Single substitutions in a minibinder against a Kitasatospora CBM20 domain-containing protein

The surface covered by the binder, on a CBM20 domain-containing protein from Kitasatospora, consisted mostly of loops, with a few polar and aromatic side chains from adjoining strands. The binder was a helical miniprotein of 84 residues. All structures and binding changes described here were computed, and none was measured.

Target sequence: MVGSGDPCGTATATPTATATPTATASPSATATAVAGGASFAVNATTVVGQNIYVVGSTGSLGTWDPAQALPLSSASYPVWKLDVALAAGTAFEYKYLRKDAAGTVTWESGANRTATVPASGKVTLSDTWRA

Starting binder sequence: QNESESEEERERRELRRLRRELRRFRRQFADIKNVVHQYIGQNGGKLTAKVIIDIINYVLKHYGENPALMILFVLYLIYVILNQ

A model of the two together, with the target as the first chain:
């Protein structure tokens, strides 16, 4: 677990900057009702007091710093949700964290997840916490 | 170092401290809201008197030292009760 330099196959220690697809610069002339971004949804059961966060490669997602991870809402528990504004065309990586009341951070297992914000609207992500 | 520090440097340090405290406060309130919803969701979506008591006890135990958080918690809990 670890920010940098620690060799370990389980802690996703190295945040990875993803190659950038072309950012679509157009302020769309279309009358879309939805600003660009990502709608995160992750199914995760927790003990009360354990909260789910998302962190990722962009500044809006905290630049892989667990301290800057964004809290998701448990209003639809056990599905945790958050909408984040991101520029159209942005390719990004992300991963979920669980933090308890003592501040202990647990990363979900597995590889970094990847997604791209579409030219218009937002990408809808429907994930399951990987223990 | 104490009184030789410029007033501008003192103000900048105070501003940084306040920003850090605000970020922590906002995170803690988000965590409190999530405790509320976790209790509700883990009890069949029902906000019964027992669930309310459990929520209050948990929040007082873990966040009871911050009066501003408690005010926001009470308001939020009232909001959730009224939207049942």
């Amino acid at each position: 677990m670890v920010g940098s330099g620690d060799p370990c196959g389980t802690a996703t220690a190295t945040p990875t900057a993803t190659a950038t697809p072309t950012a679509t610069a157009s302020p769309s002339a279309t009358a879309t009702a939805v600003a660009g971004g990502a709608s995160f949804a992750v199914n995760a059961t927790t003990v009360v007091g354990q909260n789910i966060y998302v962190v990722g490669s962009t500044g809006s997602l905290g630049t892989w710093d667990p301290a800057q991870a964004l809290p998701l809402s448990s209003a639809s528990y056990p599905v945790w949700k958050l909408d984040v504004a991101l520029a159209a065309g942005t390719a990004f990586e992300y991963k979920y964290l669980r933090k308890d009341a003592a501040g202990t951070v647990t990363w979900e297992s597995g590889a970094n997840r990847t997604a791209t914000v579409p030219a218009s609207g937002k990408v809808t992500l429907s994930d399951t916490w990987r223990a | 170092q104490n009184e030789s520090e410029s007033e501008e440097e003192r103000e900048r340090r105070e501003l940084r401290r306040l920003r850090r405290e605000l970020r922590r406060f906002r995170r803690q309130f988000a965590d409190i809201k999530n405790v509320v919803h976790q209790y509700i969701g883990q009890n069949g979506g029902k906000l019964t008197a027992k669930v309310i008591i459990d929520i209050i006890n948990y929040v007082l135990k873990h966040y009871g030292e911050n009066p501003a958080l408690m005010i926001l918690f009470v308001l939020y809990l009232i909001y959730v009760i009224l939207n049942q």

Helix 1 of the binder made most of the starting contacts, meeting the target loops around Val48 and Ser74 and the strand residues Asn51 and Trp80. Each mutant carried one substitution in the template, meaning the best binder up to that point, and was compared with it.

Q38N shortened Gln38 in binder helix 1, which hydrogen-bonded to target Thr46 and Asn51 and lay against Val48, Tyr77 and Trp80. The substitution was predicted to reduce affinity greatly relative to the template. The mutant could not be placed reliably on the target. Asparagine keeps the amide but is one methylene shorter, so it probably could not reach the same partners.

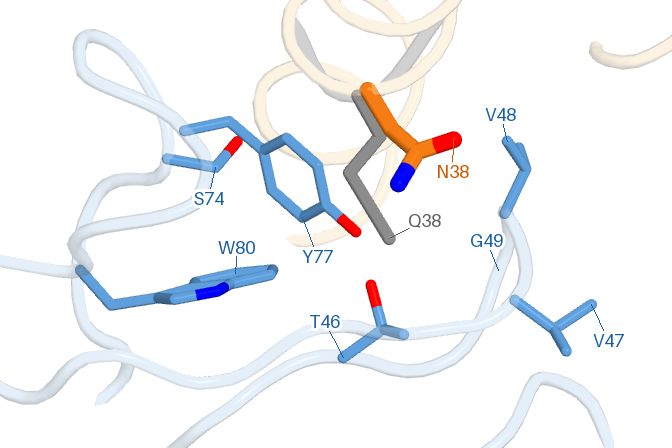
Q38N near target Thr46, Val48, Tyr77 and Trp80, with the old side chain in gray, the new one in orange and target residues in blue. These views use one predicted model apiece and draw its polar contacts as dashes; the description keeps to bonds found in a majority of the models.

Y79K replaced a tyrosine in binder helix 3 that had no persistent contact with the target. In the predictions this mutant looked like an improvement, and it became the template. The lysine made no lasting contact either, so the interface contacts did not explain the gain.

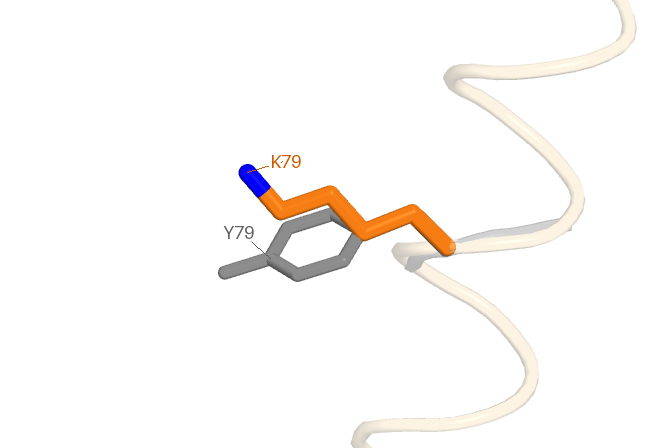
Y79K, with no target residue near enough to be drawn.

V35F placed an aromatic ring at Val35 in binder helix 1, which rested against target Val48. The binder bearing V35F was modelled to engage the target far less tightly than the template. No dependable bound arrangement emerged, suggesting that the space beside Val48 suited a small hydrophobic group and had no room for a phenyl ring.

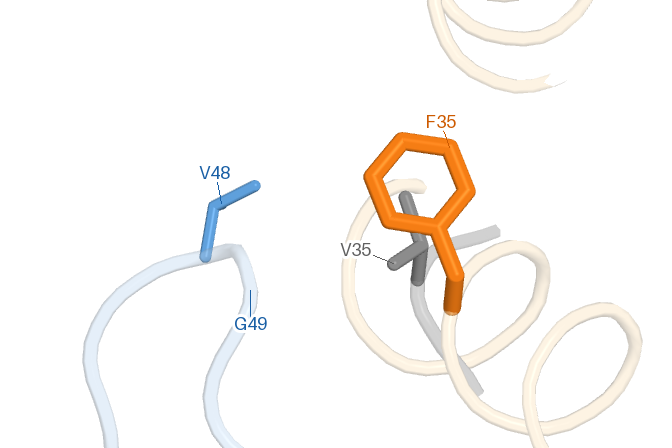
V35F beside target Val48 and Gly49.

Y58R changed Tyr58 in binder helix 2, which lay over target Val48 and Gly49. A large drop in affinity was predicted, and the position of the mutant on the target was uncertain. A flexible, charged arginine was probably a poor substitute for a flat ring over this nonpolar stretch of loop.

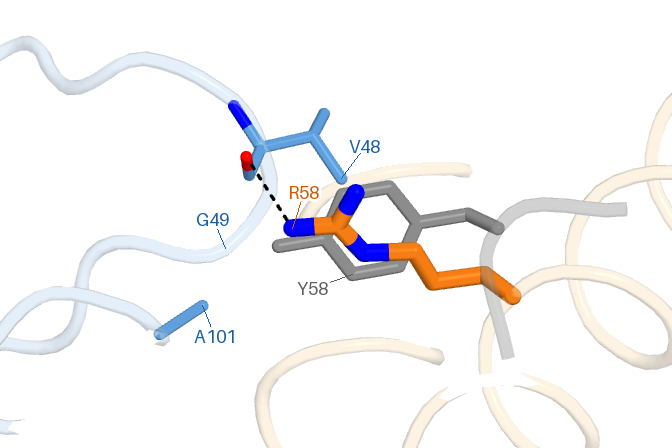
Y58R with target Val48, Gly49 and Ala101.

H62Y enlarged His62 in binder helix 2, which only grazed target Ala101. The mutant looked like a large step backward in predicted binding. It gave no convincing complex. Tyrosine may have crowded the edge of the site, although the faint original contact did little to explain so large an effect.

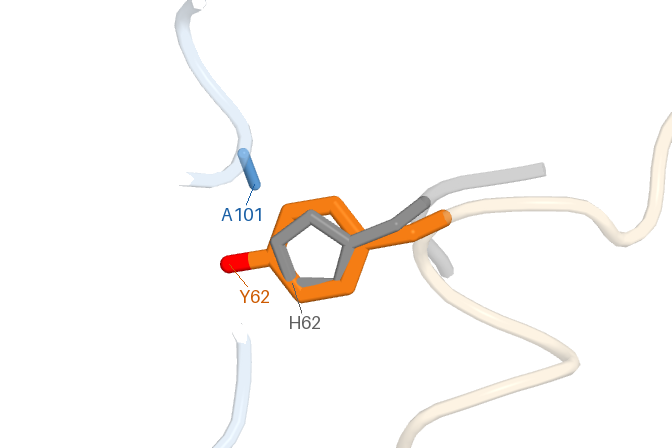
H62Y next to target Ala101.

Q38N was then tried in the template carrying Y79K, where binder Gln38 hydrogen-bonded to target Thr46 and sat among Val48, Tyr77 and Trp80. This binder was computed to hold the target much less tightly than the template. Its placement was again unreliable, supporting the inference that the amide needed the full reach of glutamine.

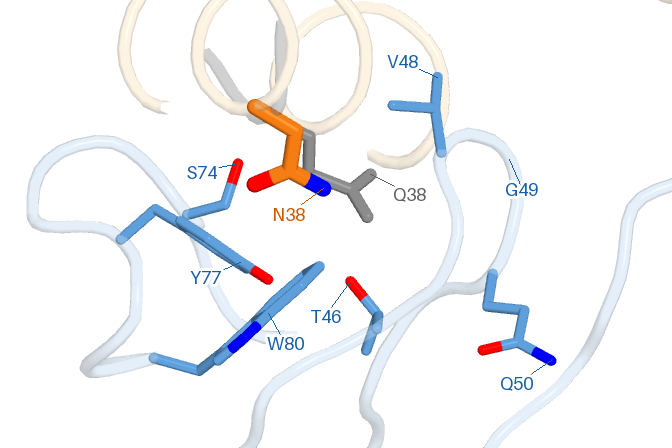
Q38N in the Y79K background, with target Thr46, Val48, Gln50, Tyr77 and Trp80.

N34Y replaced Asn34 in binder helix 1. This residue hydrogen-bonded to the backbone of target Leu72 and Ser74, bonded to Ser74 through its own backbone as well as its side chain, and nestled against Ser73 and Trp80. The substitution was predicted to weaken binding severely. No well-defined complex was obtained, probably because a bulky ring could neither fit the space nor reproduce the bonds of a compact amide.

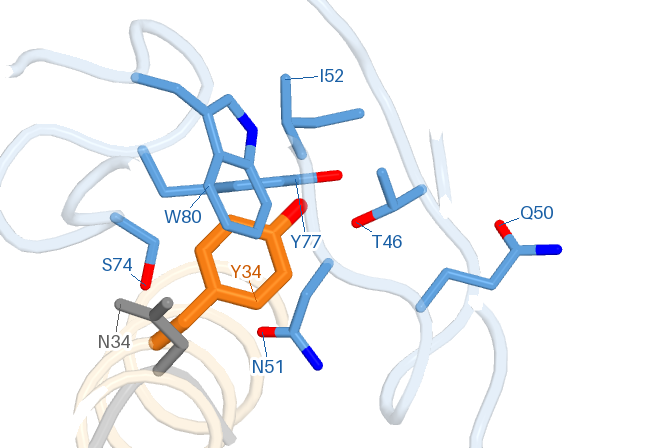
N34Y among target Asn51, Ser74, Tyr77 and Trp80.

N34M put a flexible, nonpolar side chain in place of the same asparagine, with its bonds to target Leu72 and Ser74. As modelled, this mutant looked much worse than the template. Its bound position was unresolved. Methionine is slimmer than tyrosine, but it is still longer than asparagine and lacks the amide, and either difference could have disrupted the fit to the target backbone.

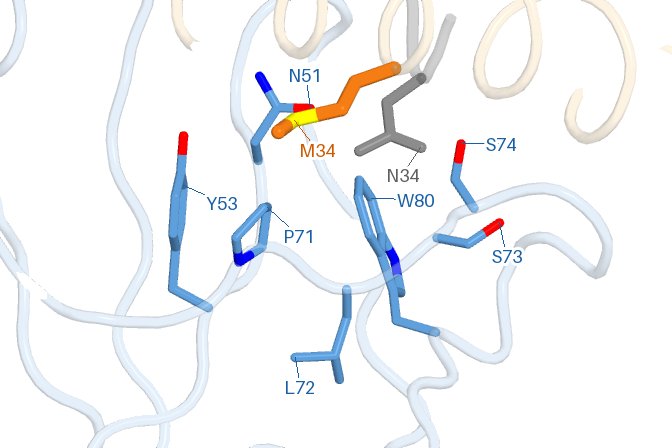
N34M with target Asn51, Leu72, Ser73, Ser74 and Trp80.

A30L extended Ala30 in binder helix 1, which just brushed target Pro71. The binder bearing A30L was predicted to engage the target far more tightly than the template, and the substitution was carried forward with Y79K. The leucine packed against Pro71, while binder Asp31 lost a hydrogen bond to target Tyr53. Covering the nonpolar proline ring apparently outweighed that loss.

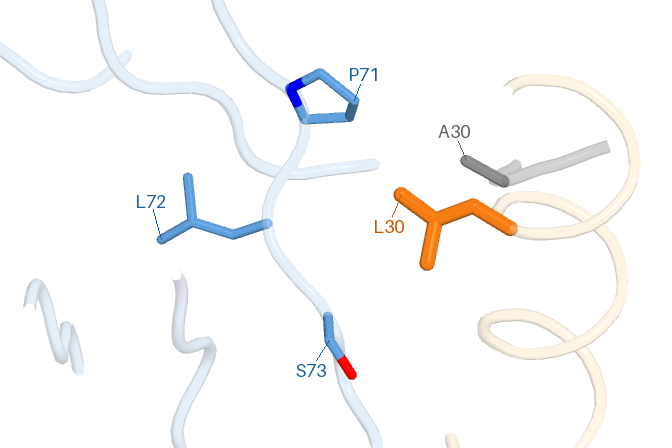
A30L beside target Pro71, Leu72 and Ser73.

H37V altered His37 in binder helix 1, which leaned on target Ser74 and Ala75. Affinity was predicted to fall sharply relative to the new template. The mutant had no trustworthy placement on the target. Valine was probably too short to cover this loop, and its branching near the backbone is also less favorable in a helix.

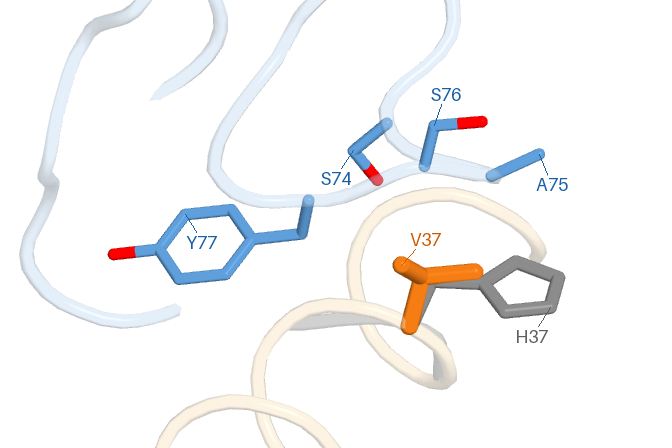
H37V near target Ser74, Ala75, Ser76 and Tyr77.

D31Q exchanged an acid for a longer, neutral amide at Asp31 in binder helix 1, which by then made only glancing contact with target Asn51 and Tyr53. The mutant looked like an improvement in computed binding, and D31Q joined A30L and Y79K in the template. Glutamine touched the same residues just as lightly, so no new contact accounted for the gain. Removing a charge that lacked a partner may have lowered the cost of shedding water at the interface.

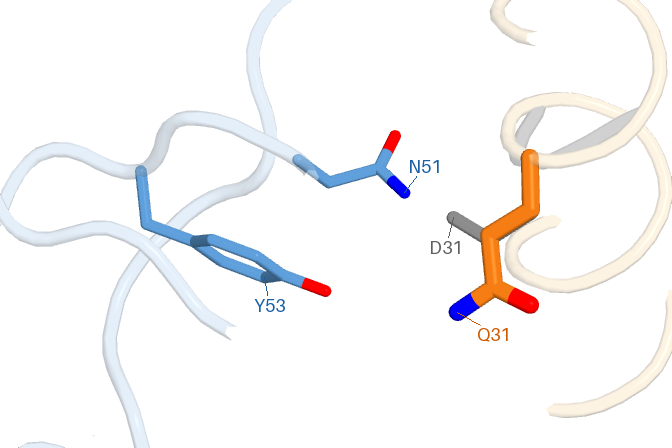
D31Q with target Asn51 and Tyr53.

N34Q added a methylene to binder Asn34, which in this template hydrogen-bonded to target Asn51, Leu72 and Ser74 and lay against Ser73 and Trp80. The resulting binder was expected to engage the target far less tightly. Glutamine kept the bonds to Leu72 and Ser74, but it merely rested on Asn51 and no longer packed against Ser73 or Trp80. Elsewhere, binder Leu30 lost its packing on target Pro71 and Ser73, and binder Gln38 lost a bond to the backbone of target Val47. Together with the tyrosine and methionine mutants, this suggested that size mattered here, since even a longer amide disturbed the neighboring contacts.

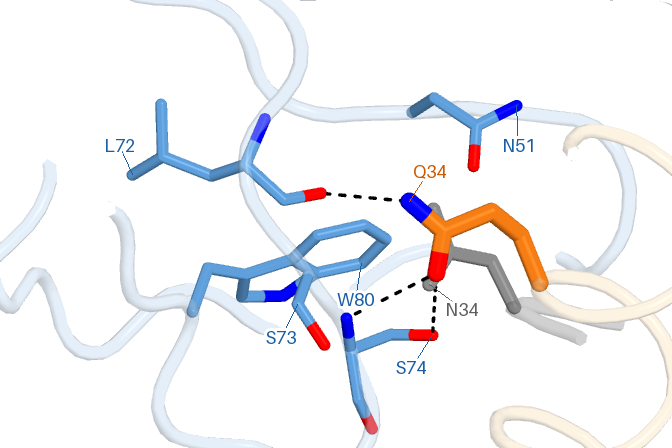
N34Q among target Asn51, Leu72, Ser73, Ser74 and Trp80.

K33A trimmed Lys33 in binder helix 1, which made marginal contact with target Ser74. The substitution was predicted to leave affinity about the same, and the template was kept. Alanine retained the faint contact, implying that the long, charged side chain contributed little.

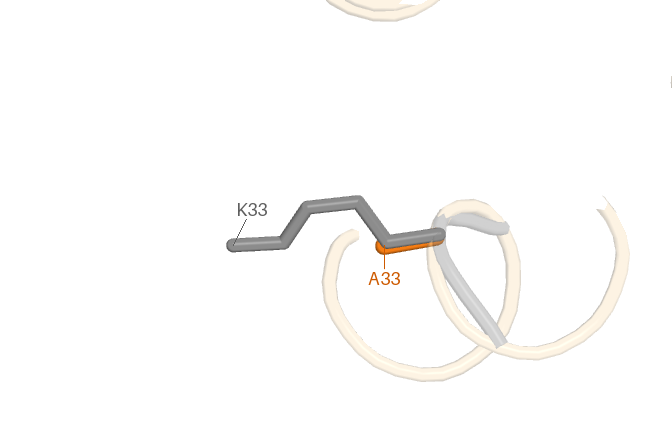
K33A, with no target residue within drawing range.

Y39R replaced Tyr39 in binder helix 1, another of the side chains gathered on target Val48. In the model this mutant looked like a major setback. Arginine still lay against Val48, but binder Gln38 lost its bond to the backbone of target Val47. An aromatic ring probably covered the valine better than a charged chain and helped keep the neighboring glutamine seated.

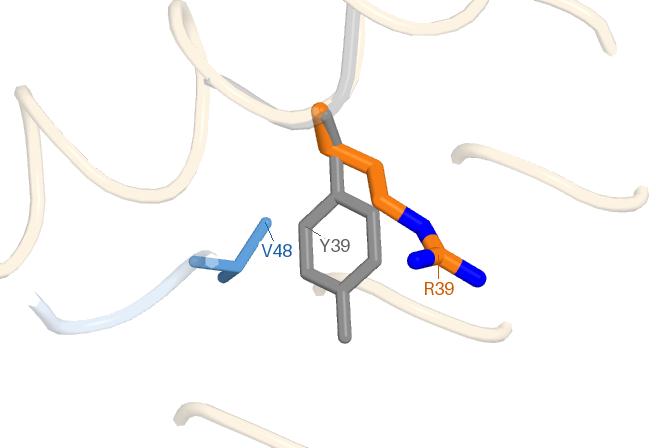
Y39R against target Val48.

Y39W substituted a larger aromatic group for the same tyrosine on target Val48. The binder bearing Y39W was modelled to engage the target less tightly than the template, although the penalty was smaller than with arginine. Tryptophan maintained the Val48 contact, while binder Asn34 no longer packed against target Ser73. Aromatic character thus seemed helpful, but the extra bulk may have shifted the helix.

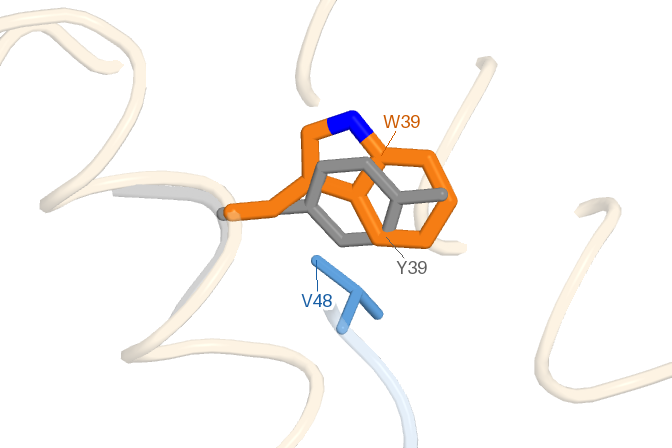
Y39W against target Val48.

Q42V changed Gln42 in binder helix 1, which hydrogen-bonded to the backbone of target Thr46 and both bonded to and rested on Tyr77. The substitution was predicted to reduce affinity relative to the template. Valine only skimmed Tyr77 and made neither hydrogen bond, so the position probably called for both length and a polar tip.

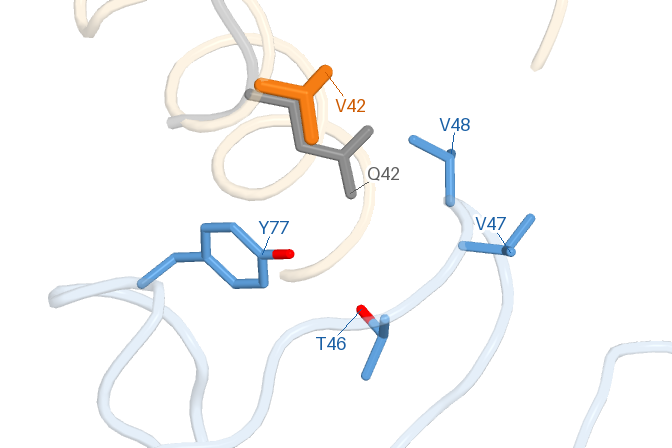
Q42V with target Thr46, Val47, Val48 and Tyr77.

The best design overall was A30L+D31Q+Y79K. It was predicted to bind far better than the starting binder, and its interface was modelled with confidence.

Final binder sequence: QNESESEEERERRELRRLRRELRRFRRQFLQIKNVVHQYIGQNGGKLTAKVIIDIINYVLKHYGENPALMILFVLYLIKVILNQ

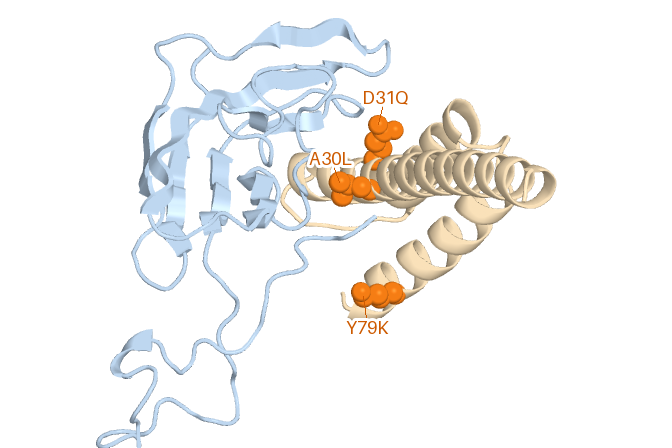
The whole final complex, with the target in pale blue, the binder in pale orange and the side chains changed by A30L+D31Q+Y79K as orange spheres.

For this target, the predictions favored a binder helix presenting amides of closely matched length to the loop backbones. Binder Asn34 served target Leu72, Ser74 and Asn51. Binder Gln38 bonded to target Thr46 and the backbone of Val47 and Gln50 while lying against Val48, Tyr77 and Trp80, and binder Gln42 linked target Thr46 and Tyr77. Around this polar center, the favored packing came from binder Val35, Tyr39 and Tyr58 on target Val48, binder His37 on target Ser74 and Ala75, and a leucine at binder position 30 on target Pro71 and Ser73.

The predictions also preferred glutamine at binder position 31 and lysine at 79, for reasons the contacts left open, and tolerated alanine at 33. They disfavored enlarging binder residues 34, 35, 39 or 62, shortening 37, 38 or 42, and replacing either tyrosine on target Val48 with arginine. Added hydrophobic bulk was favored at position 30, where alanine had scarcely reached a nonpolar patch, whereas every substitution tried at an already well-packed position lowered predicted affinity.